The starting design was a 64-residue minibinder directed against an ACT domain-containing protein from Candidatus Bipolaricaulota. It laid its first strand along an exposed strand of the target, with its second strand and second helix covering the surface nearby.

Target sequence: MREATVGKELVIITGNRVGVLANIARVLADQGINILAVAVFAEGEEAELHLVPDSPSYALEALRKAEFEVEERNIVLVELPHRAGFLRRITDVLARQDLDIRYLYASAFEAGHSSLVVFSCTNNAKAVTLLREK

Starting binder sequence: SAMERFAAIVKEANKNPEDLEEAIQQVLQVSDESPEVESALLQFRDNEKTGKGTVSILVFLRPS

This is the structural model for those sequences.
Amino acid sequence: MREATVGKELVIITGNRVGVLANIARVLADQGINILAVAVFAEGEEAELHLVPDSPSYALEALRKAEFEVEERNIVLVELPHRAGFLRRITDVLARQDLDIRYLYASAFEAGHSSLVVFSCTNNAKAVTLLREK
Amino acid sequence: SAMERFAAIVKEANKNPEDLEEAIQQVLQVSDESPEVESALLQFRDNEKTGKGTVSILVFLRPS
Repeated sequence: MREATVGKELVIITGNRVGVLANIARVLADQGINILAVAVFAEGEEAELHLVPDSPSYALEALRKAEFEVEERNIVLVELPHRAGFLRRITDVLARQDLDIRYLYASAFEAGHSSLVVFSCTNNAKAVTLLREK
Repeated sequence: SAMERFAAIVKEANKNPEDLEEAIQQVLQVSDESPEVESALLQFRDNEKTGKGTVSILVFLRPS
């Protein structure tokens, strides 16, 4: 996978309420910031949102100004063709080197014939190196 | 309904959460066949305490 890179995501801890994602999306849209990928992990009264914005530094500033609890984390970004078997190849490569995926999500938008996959594993930089070699 | 189909996909995927490829294809098919669905995204998170991961689907519906 030659399109693997270390990228940045924003992680937001907020109340598990209807409309919280729409509110965050509106804050970012008001600043002209696009969301490339999103995940929502909800447990009880809290939600943990993961976002890959096209402008991470501006997105972080905008969300903190709107009083959200936000942090920046490194993750692996992989552009994949829309074909069977590519995701399984990623997991097989990582498993051979004992790298465990902690979480994974995909782009909210597709452009043409490929999609963006986002994941975090036990060693993201090593994962990128391994994926680029094959 | 689309939501019933997504729920079935999630239930089956959670039996073997390490193999997501089939679940992803099924989610895309349901989304393509359901005009009320704008997009549907499969997501996974590992649970360090139990050693079992959890699969879920984030669904965006078209406004009416």

In the binder's first strand, Phe44 and Asp46 formed backbone hydrogen bonds with target Leu104 and Arg102, while Gln43 and Arg45 both touched target Phe41. From the second strand, Leu58 and Phe60 covered a hydrophobic patch made of target Leu21, Val38 and Val40. From the helix, Glu21 reached the target backbone at Gly85 and Leu87.

All structures and binding outcomes described here came from a model that predicts structure, and none was measured. Each step made one mutation in the binder and was compared with the best design so far.

## Step 1: aspartate 46 to tryptophan

Binder Asp46 lay against target Arg102 and paired with its backbone. Changing it to tryptophan gave a poorer predicted binder, and the mutation was dropped. The variant could not be placed reliably on the target, so no contacts explain the loss, although the bulky ring may have been hard to accommodate.

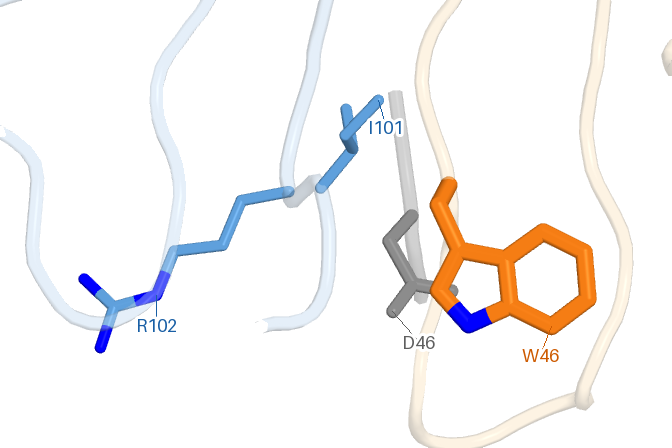
Aspartate 46 to tryptophan, with the old side chain in gray, the new one in orange, and target Ile101 and Arg102 in blue. These views use one predicted model apiece and draw its polar contacts as dashes; the text counts only contacts that most of the models share.

## Step 2: glutamine 43 to asparagine

Gln43, in the binder's first strand, touched target Ala39 and Phe41 and hydrogen bonded to the backbone of Val40. With asparagine, predicted affinity fell sharply, so glutamine stayed. No dependable model of the complex emerged. Asparagine carries the same amide on a side chain one carbon shorter, which probably left it unable to reach the target backbone.

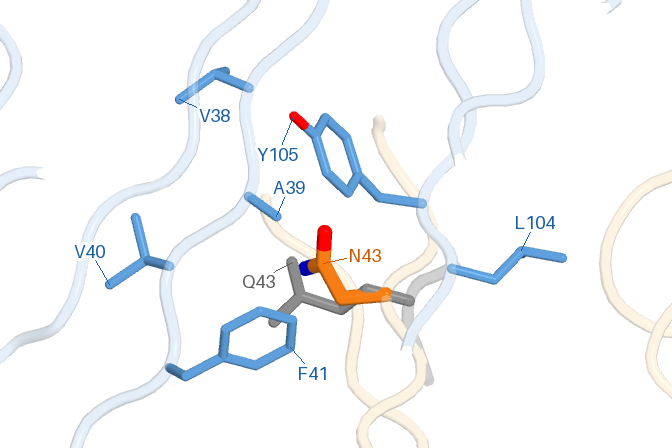
Glutamine 43 to asparagine, near target Ala39, Val40 and Phe41.

## Step 3: arginine 45 to lysine

Binder Arg45 rested on target Phe41 and formed a salt bridge with target Glu48. Lysine left the modelled interaction about as strong as before and was not adopted. It kept both contacts and also touched target Tyr103, while binder Glu21 gained a hydrogen bond to the backbone of target Phe86. Either long, positively charged side chain appeared to suit this site.

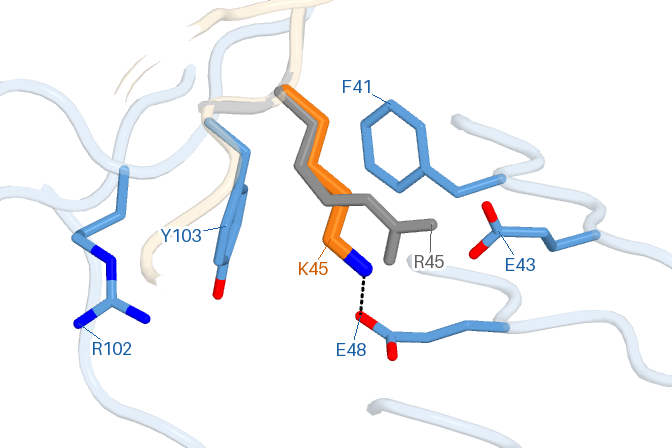
Arginine 45 to lysine, with target Phe41, Glu48 and Tyr103.

## Step 4: aspartate 46 to arginine

This mutation reversed the charge of binder Asp46, the strand partner of target Arg102. The calculation strongly favored it, and the variant became the best design so far. Arg46 preserved the contacts with Arg102 and added a hydrogen bond to the backbone of target Ile101. A neighboring arginine might suggest repulsion, but a long side chain that donates hydrogen bonds can reach a backbone carbonyl, and this may have mattered more.

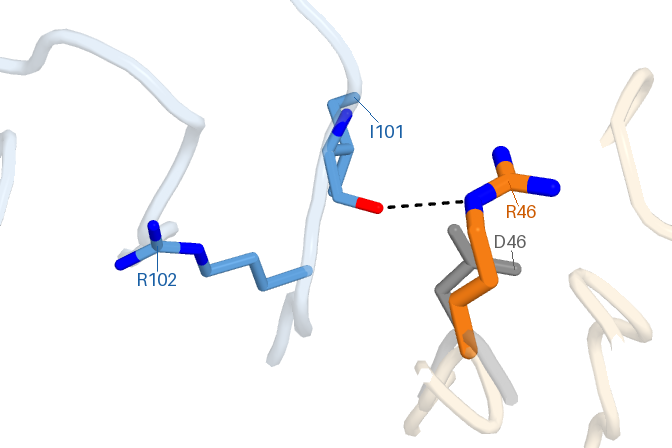
Aspartate 46 to arginine, beside target Ile101 and Arg102.

## Step 5: phenylalanine 44 to glutamate

In the design carrying Arg46, binder Phe44 lay against target Ile101 and Tyr103 and paired with the backbone of Leu104. Glutamate made the modelled interaction much weaker and was discarded. The bound arrangement was uncertain, but a likely cause was the cost of putting a charge where a ring had covered hydrophobic surface.

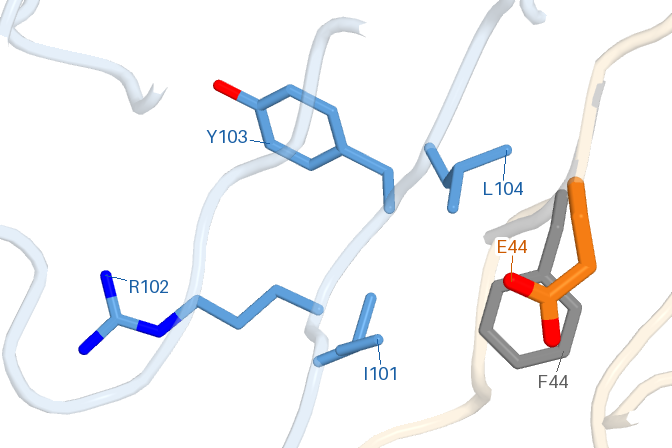
Phenylalanine 44 to glutamate, with target Ile101, Tyr103 and Leu104.

## Step 6: phenylalanine 44 to arginine

The same binder ring, next to target Ile101 and Tyr103, was exchanged for a positive side chain. Predicted affinity fell steeply, and Phe44 was retained. This variant also lacked a trustworthy placement. Since both charges fared badly, the loss of the nonpolar ring seemed a better explanation than the sign of the charge.

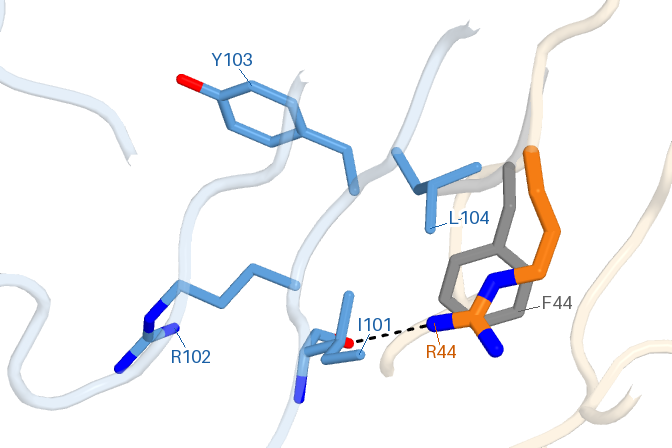
Phenylalanine 44 to arginine, alongside target residues Ile101 to Leu104.

## Step 7: isoleucine 24 to tyrosine

Ile24, on the binder's second helix, only grazed target Leu87. With tyrosine the modelled interface improved, and this variant, which also carried Arg46, became the best design so far. Tyr24 settled against target Leu87 and Ala106 and hydrogen bonded to Ser115, suggesting that it filled space isoleucine could not reach.

Elsewhere, binder Leu20 met target Leu104, and binder Leu42 paired with the backbone of target Ala106. Binder Leu41 lost its contact with target Ala108, and a salt bridge from binder Glu48 to target Arg102 disappeared.

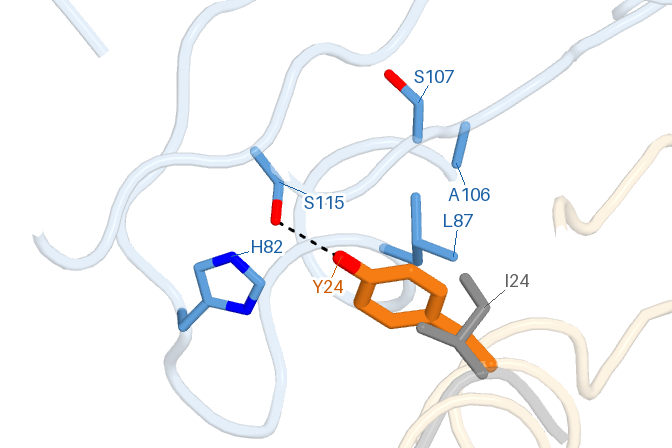
Isoleucine 24 to tyrosine, among target Leu87, Ala106 and Ser115.

## Step 8: glutamine 43 to glycine

Binder Gln43 now touched target Tyr105 as well as Ala39 and Phe41, and still bonded to the Val40 backbone. Removing its side chain was disfavored by the calculation, so glutamine remained. Gly43 made only glancing contact with target Phe41, Leu104 and Tyr105. Together with the asparagine result, this suggested that the site needed the full reach of glutamine.

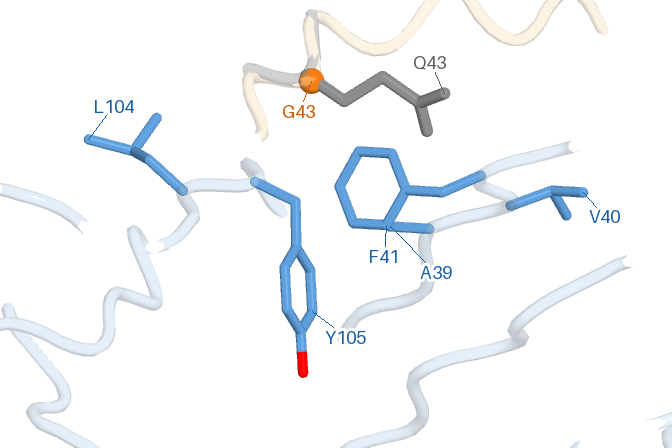
Glutamine 43 to glycine, with target Ala39, Val40, Phe41 and Tyr105.

## Step 9: tyrosine 24 to tryptophan

Binder Tyr24 contacted target Leu87 and Ala106 and hydrogen bonded to Ser115. Tryptophan gave a comparable predicted binder, and tyrosine was kept. The larger ring touched target Leu87, Ala106, Ser107 and Ser115 but lacked the hydrogen bond, so broader packing may have offset the lost polar contact.

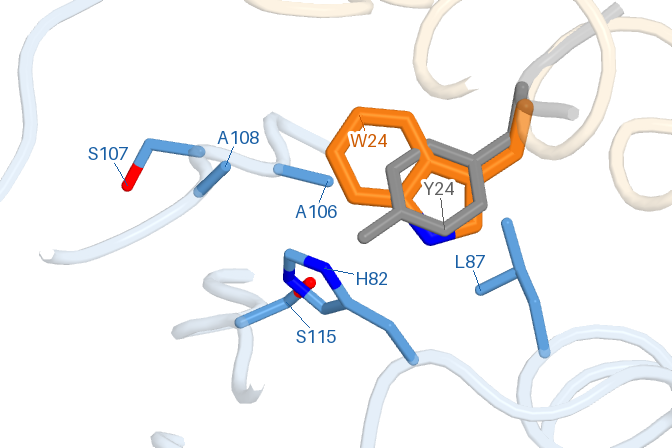
Tyrosine 24 to tryptophan, near target Leu87, Ala106, Ser107 and Ser115.

## Step 10: glutamate 21 to arginine

Binder Glu21 hydrogen bonded to the backbone of target Gly85, Leu87 and Arg88, where a loop enters a helix. With arginine the modelled interface deteriorated badly, and the mutation was rejected. Arg21 still touched Gly85, but it lost those bonds and brought its positive charge close to target Arg88. Binder Tyr24 also lost contact with target Ala106. The first turn of a helix exposes backbone NH groups, which glutamate can cap and arginine cannot, and this probably contributed to the loss.

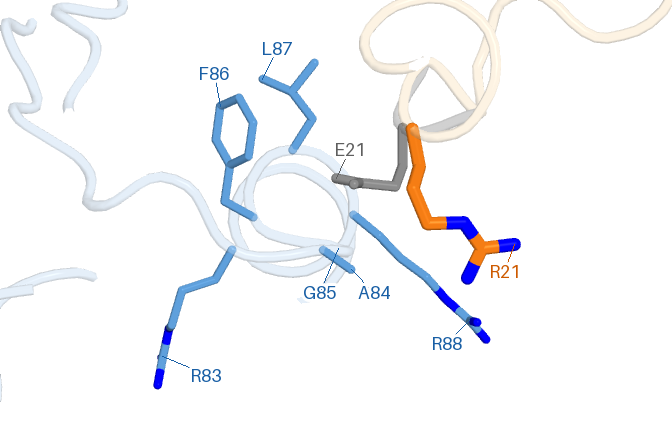
Glutamate 21 to arginine, beside target Gly85, Leu87 and Arg88.

## Step 11: arginine 45 to lysine

In the best design so far, binder Arg45 formed salt bridges with target Glu43 and Glu48 and lay against Phe41 and Tyr103. Lysine in this background left predicted affinity essentially unchanged, and arginine stayed. Lys45 kept all of these contacts except the bridge to Glu43, which therefore seemed dispensable.

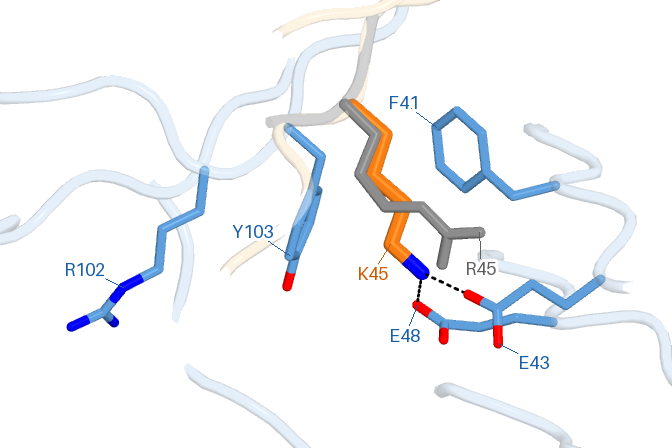
Arginine 45 to lysine, among target Phe41, Glu43, Glu48 and Tyr103.

## Step 12: arginine 45 to methionine

Methionine put a flexible, uncharged side chain where binder Arg45 had met the same target rings and glutamates. The result was a far poorer predicted binder and was set aside. Its position on the target was unresolved. Methionine could in principle lie against the rings but cannot form a salt bridge, which pointed to the charge as the missing feature.

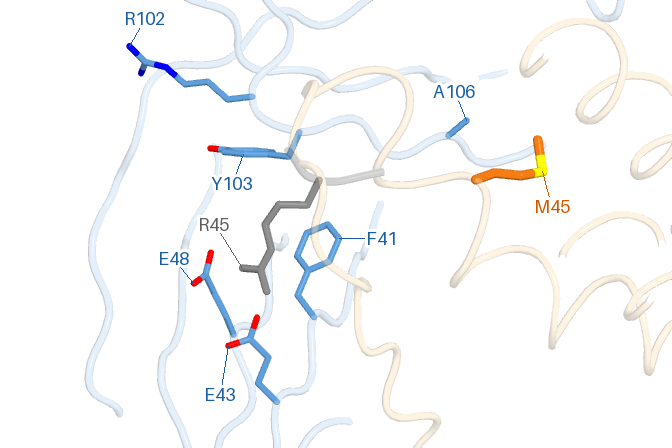
Arginine 45 to methionine, overlaid on the earlier design's pose, with target Phe41, Glu43, Glu48 and Tyr103.

## Step 13: glutamate 21 to valine

Binder Glu21, bonded to the backbone at the start of the target helix, was replaced by a small hydrophobic residue. The modelled interaction got weaker, and glutamate was retained. Val21 touched target Leu87 and Arg88, and binder Leu28 gained contact with target Arg83, but the capping bonds were gone. The loss was milder than with arginine, plausibly because valine added no charge repulsion.

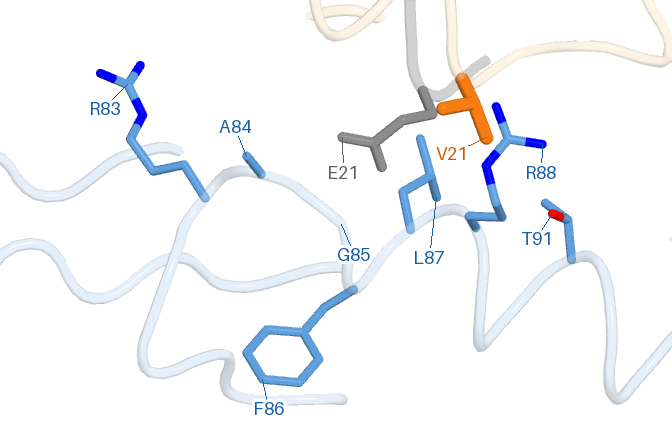
Glutamate 21 to valine, near target Arg83, Gly85, Leu87 and Arg88.

## Step 14: arginine 45 to leucine

A branched hydrocarbon replaced binder Arg45 beside target Phe41, Tyr103, Glu43 and Glu48. The calculation strongly disfavored it, and it was not carried forward. No reliable complex was obtained, but leucine and methionine shared the lack of a charge that lysine had preserved. The salt bridge to target Glu48 was thus the likely requirement.

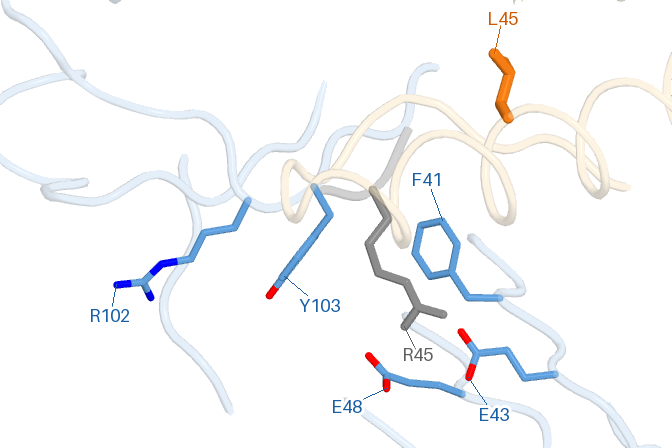
Arginine 45 to leucine, superimposed on the earlier design's pose, with target Phe41, Glu43, Glu48 and Tyr103.

## Step 15: phenylalanine 44 to glutamate

This mutation was repeated with Tyr24 present, in a design where binder Phe44 touched target Ile101 and paired with Leu104. Predicted affinity again fell by a wide margin, and phenylalanine stayed. The variant had no well-defined binding mode. The added helix contacts apparently could not compensate for a charge at this hydrophobic site.

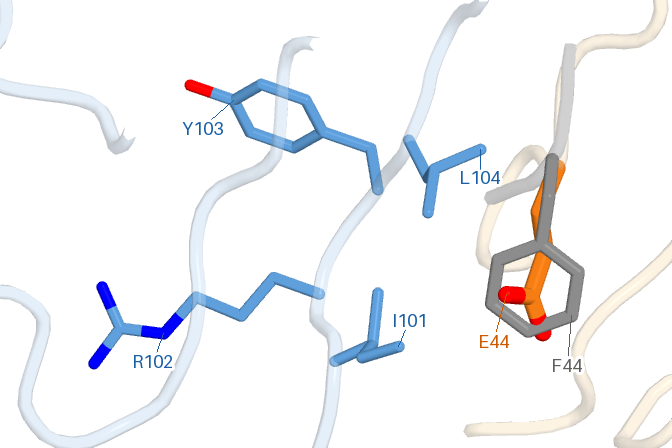
Phenylalanine 44 to glutamate, placed on the earlier design's pose, beside target Ile101 and Leu104.

## Step 16: leucine 41 to valine

Leu41, early in the binder's first strand, rested against target Ser107. Valine gave a better predicted binder, which became the best design so far. Val41 touched target Tyr105 instead, and binder Leu58 gained contact with target Ala39. Binder Arg46 no longer lay against target Arg102, although their backbones stayed paired. These shifts did not clearly explain the gain. Side chains branched at the beta carbon tend to favor strands, so valine may have steadied this one.

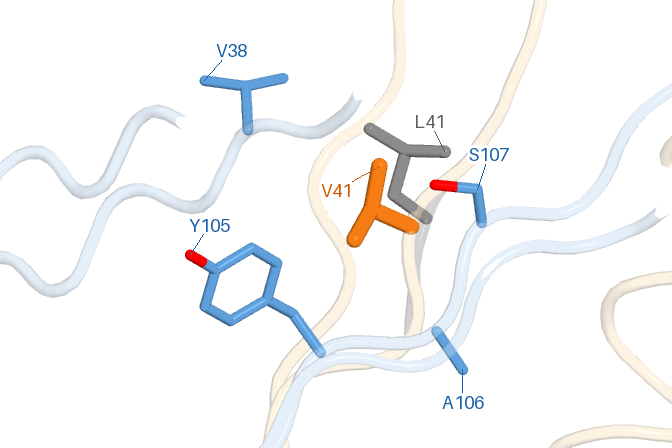
Leucine 41 to valine, with target Tyr105 and Ser107.

## Step 17: valine 41 to isoleucine

Binder Val41, in contact with target Tyr105, was enlarged by one carbon. The calculation showed no clear preference, so valine was kept. Ile41 reached both Tyr105 and Ser107 on the target. That the added contact brought no benefit was consistent with beta branching, shared by both residues, mattering more than size.

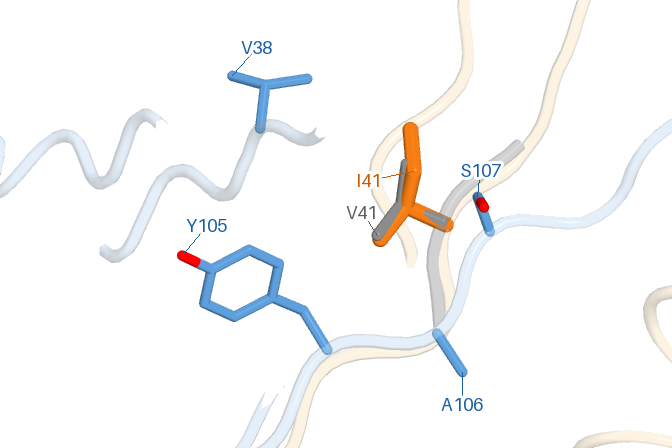
Valine 41 to isoleucine, near target Tyr105 and Ser107.

## Step 18: glutamate 48 to aspartate

The binder's own Glu48 sat in a loop and by now had no persistent contact with the target. Shortening it left predicted affinity about level, and the mutation was not adopted. Asp48 found no lasting partner either, as might be expected of a conservative change at the margin of an interface.

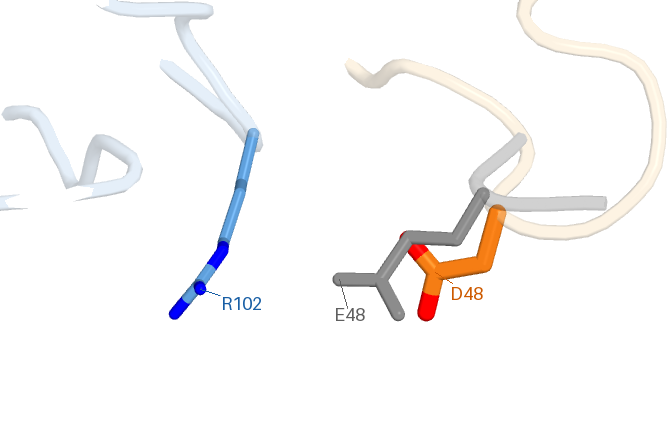
Binder glutamate 48 to aspartate, shown with target Arg102.

## Step 19: phenylalanine 44 to tyrosine

Tyrosine added a hydroxyl to binder Phe44, which lay against target Ile101 and paired with the backbone of Leu104. The modelled interaction held steady, and phenylalanine remained. Tyr44 made the same contacts, suggesting that the aromatic ring did the work and the hydroxyl was merely tolerated.

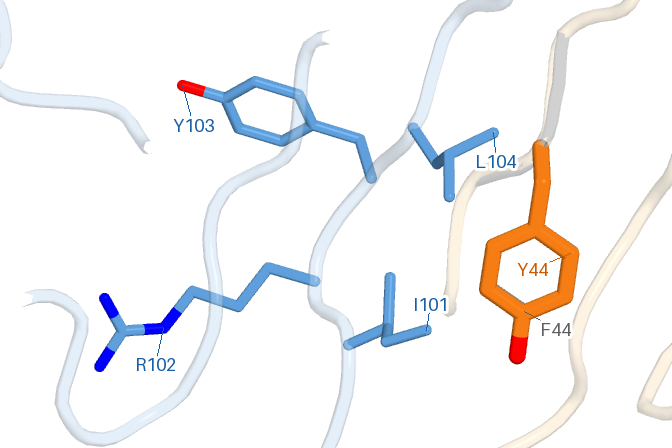
Phenylalanine 44 to tyrosine, beside target Ile101 and Leu104.

## The final design and what the target wants

The best design overall carried three mutations: isoleucine 24 to tyrosine, leucine 41 to valine and aspartate 46 to arginine. It was a far better predicted binder than the start, and its interface was modelled with confidence.

Final binder sequence: SAMERFAAIVKEANKNPEDLEEAYQQVLQVSDESPEVESAVLQFRRNEKTGKGTVSILVFLRPS

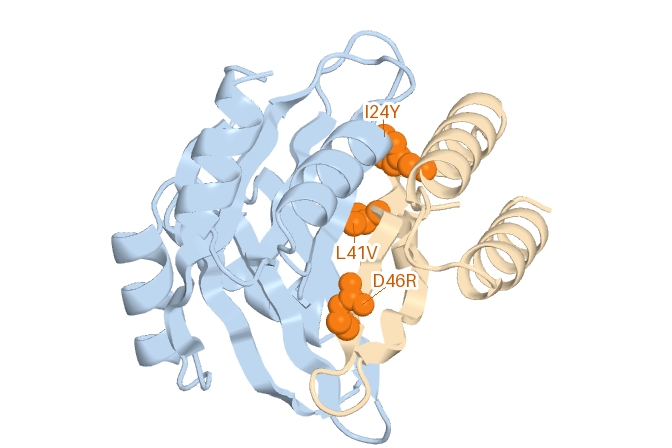
The final complex, with the target in pale blue, the binder in pale orange and the side chains that differ from the start as orange spheres.

The predictions favored a binder strand paired with the target backbone from Arg102 to Ala108, through binder positions 40, 42, 44 and 46. Along it, they preferred valine or isoleucine at 41, glutamine at 43 to reach the backbone of target Val40, and phenylalanine or tyrosine at 44 against target Ile101. Position 45 called for arginine or lysine to meet target Glu48. Arginine at 46, bonded to the backbone of target Ile101, gave the largest predicted gain.

On the binder's helix, the predictions favored glutamate at 21 to cap the target backbone from Gly85 to Arg88, and tyrosine or tryptophan at 24 against target Leu87 and Ala106. Binder Leu58 and Phe60 covered hydrophobic surface but were never varied, so their contribution was untested.

The changes to avoid, by the same calculations, were a shorter side chain at 43, a charge of either sign at 44, an uncharged residue at 45, tryptophan at 46 and loss of the carboxylate at 21. Where a polar side chain already met a target charge or backbone group, none of the hydrophobic replacements tried matched it in predicted affinity.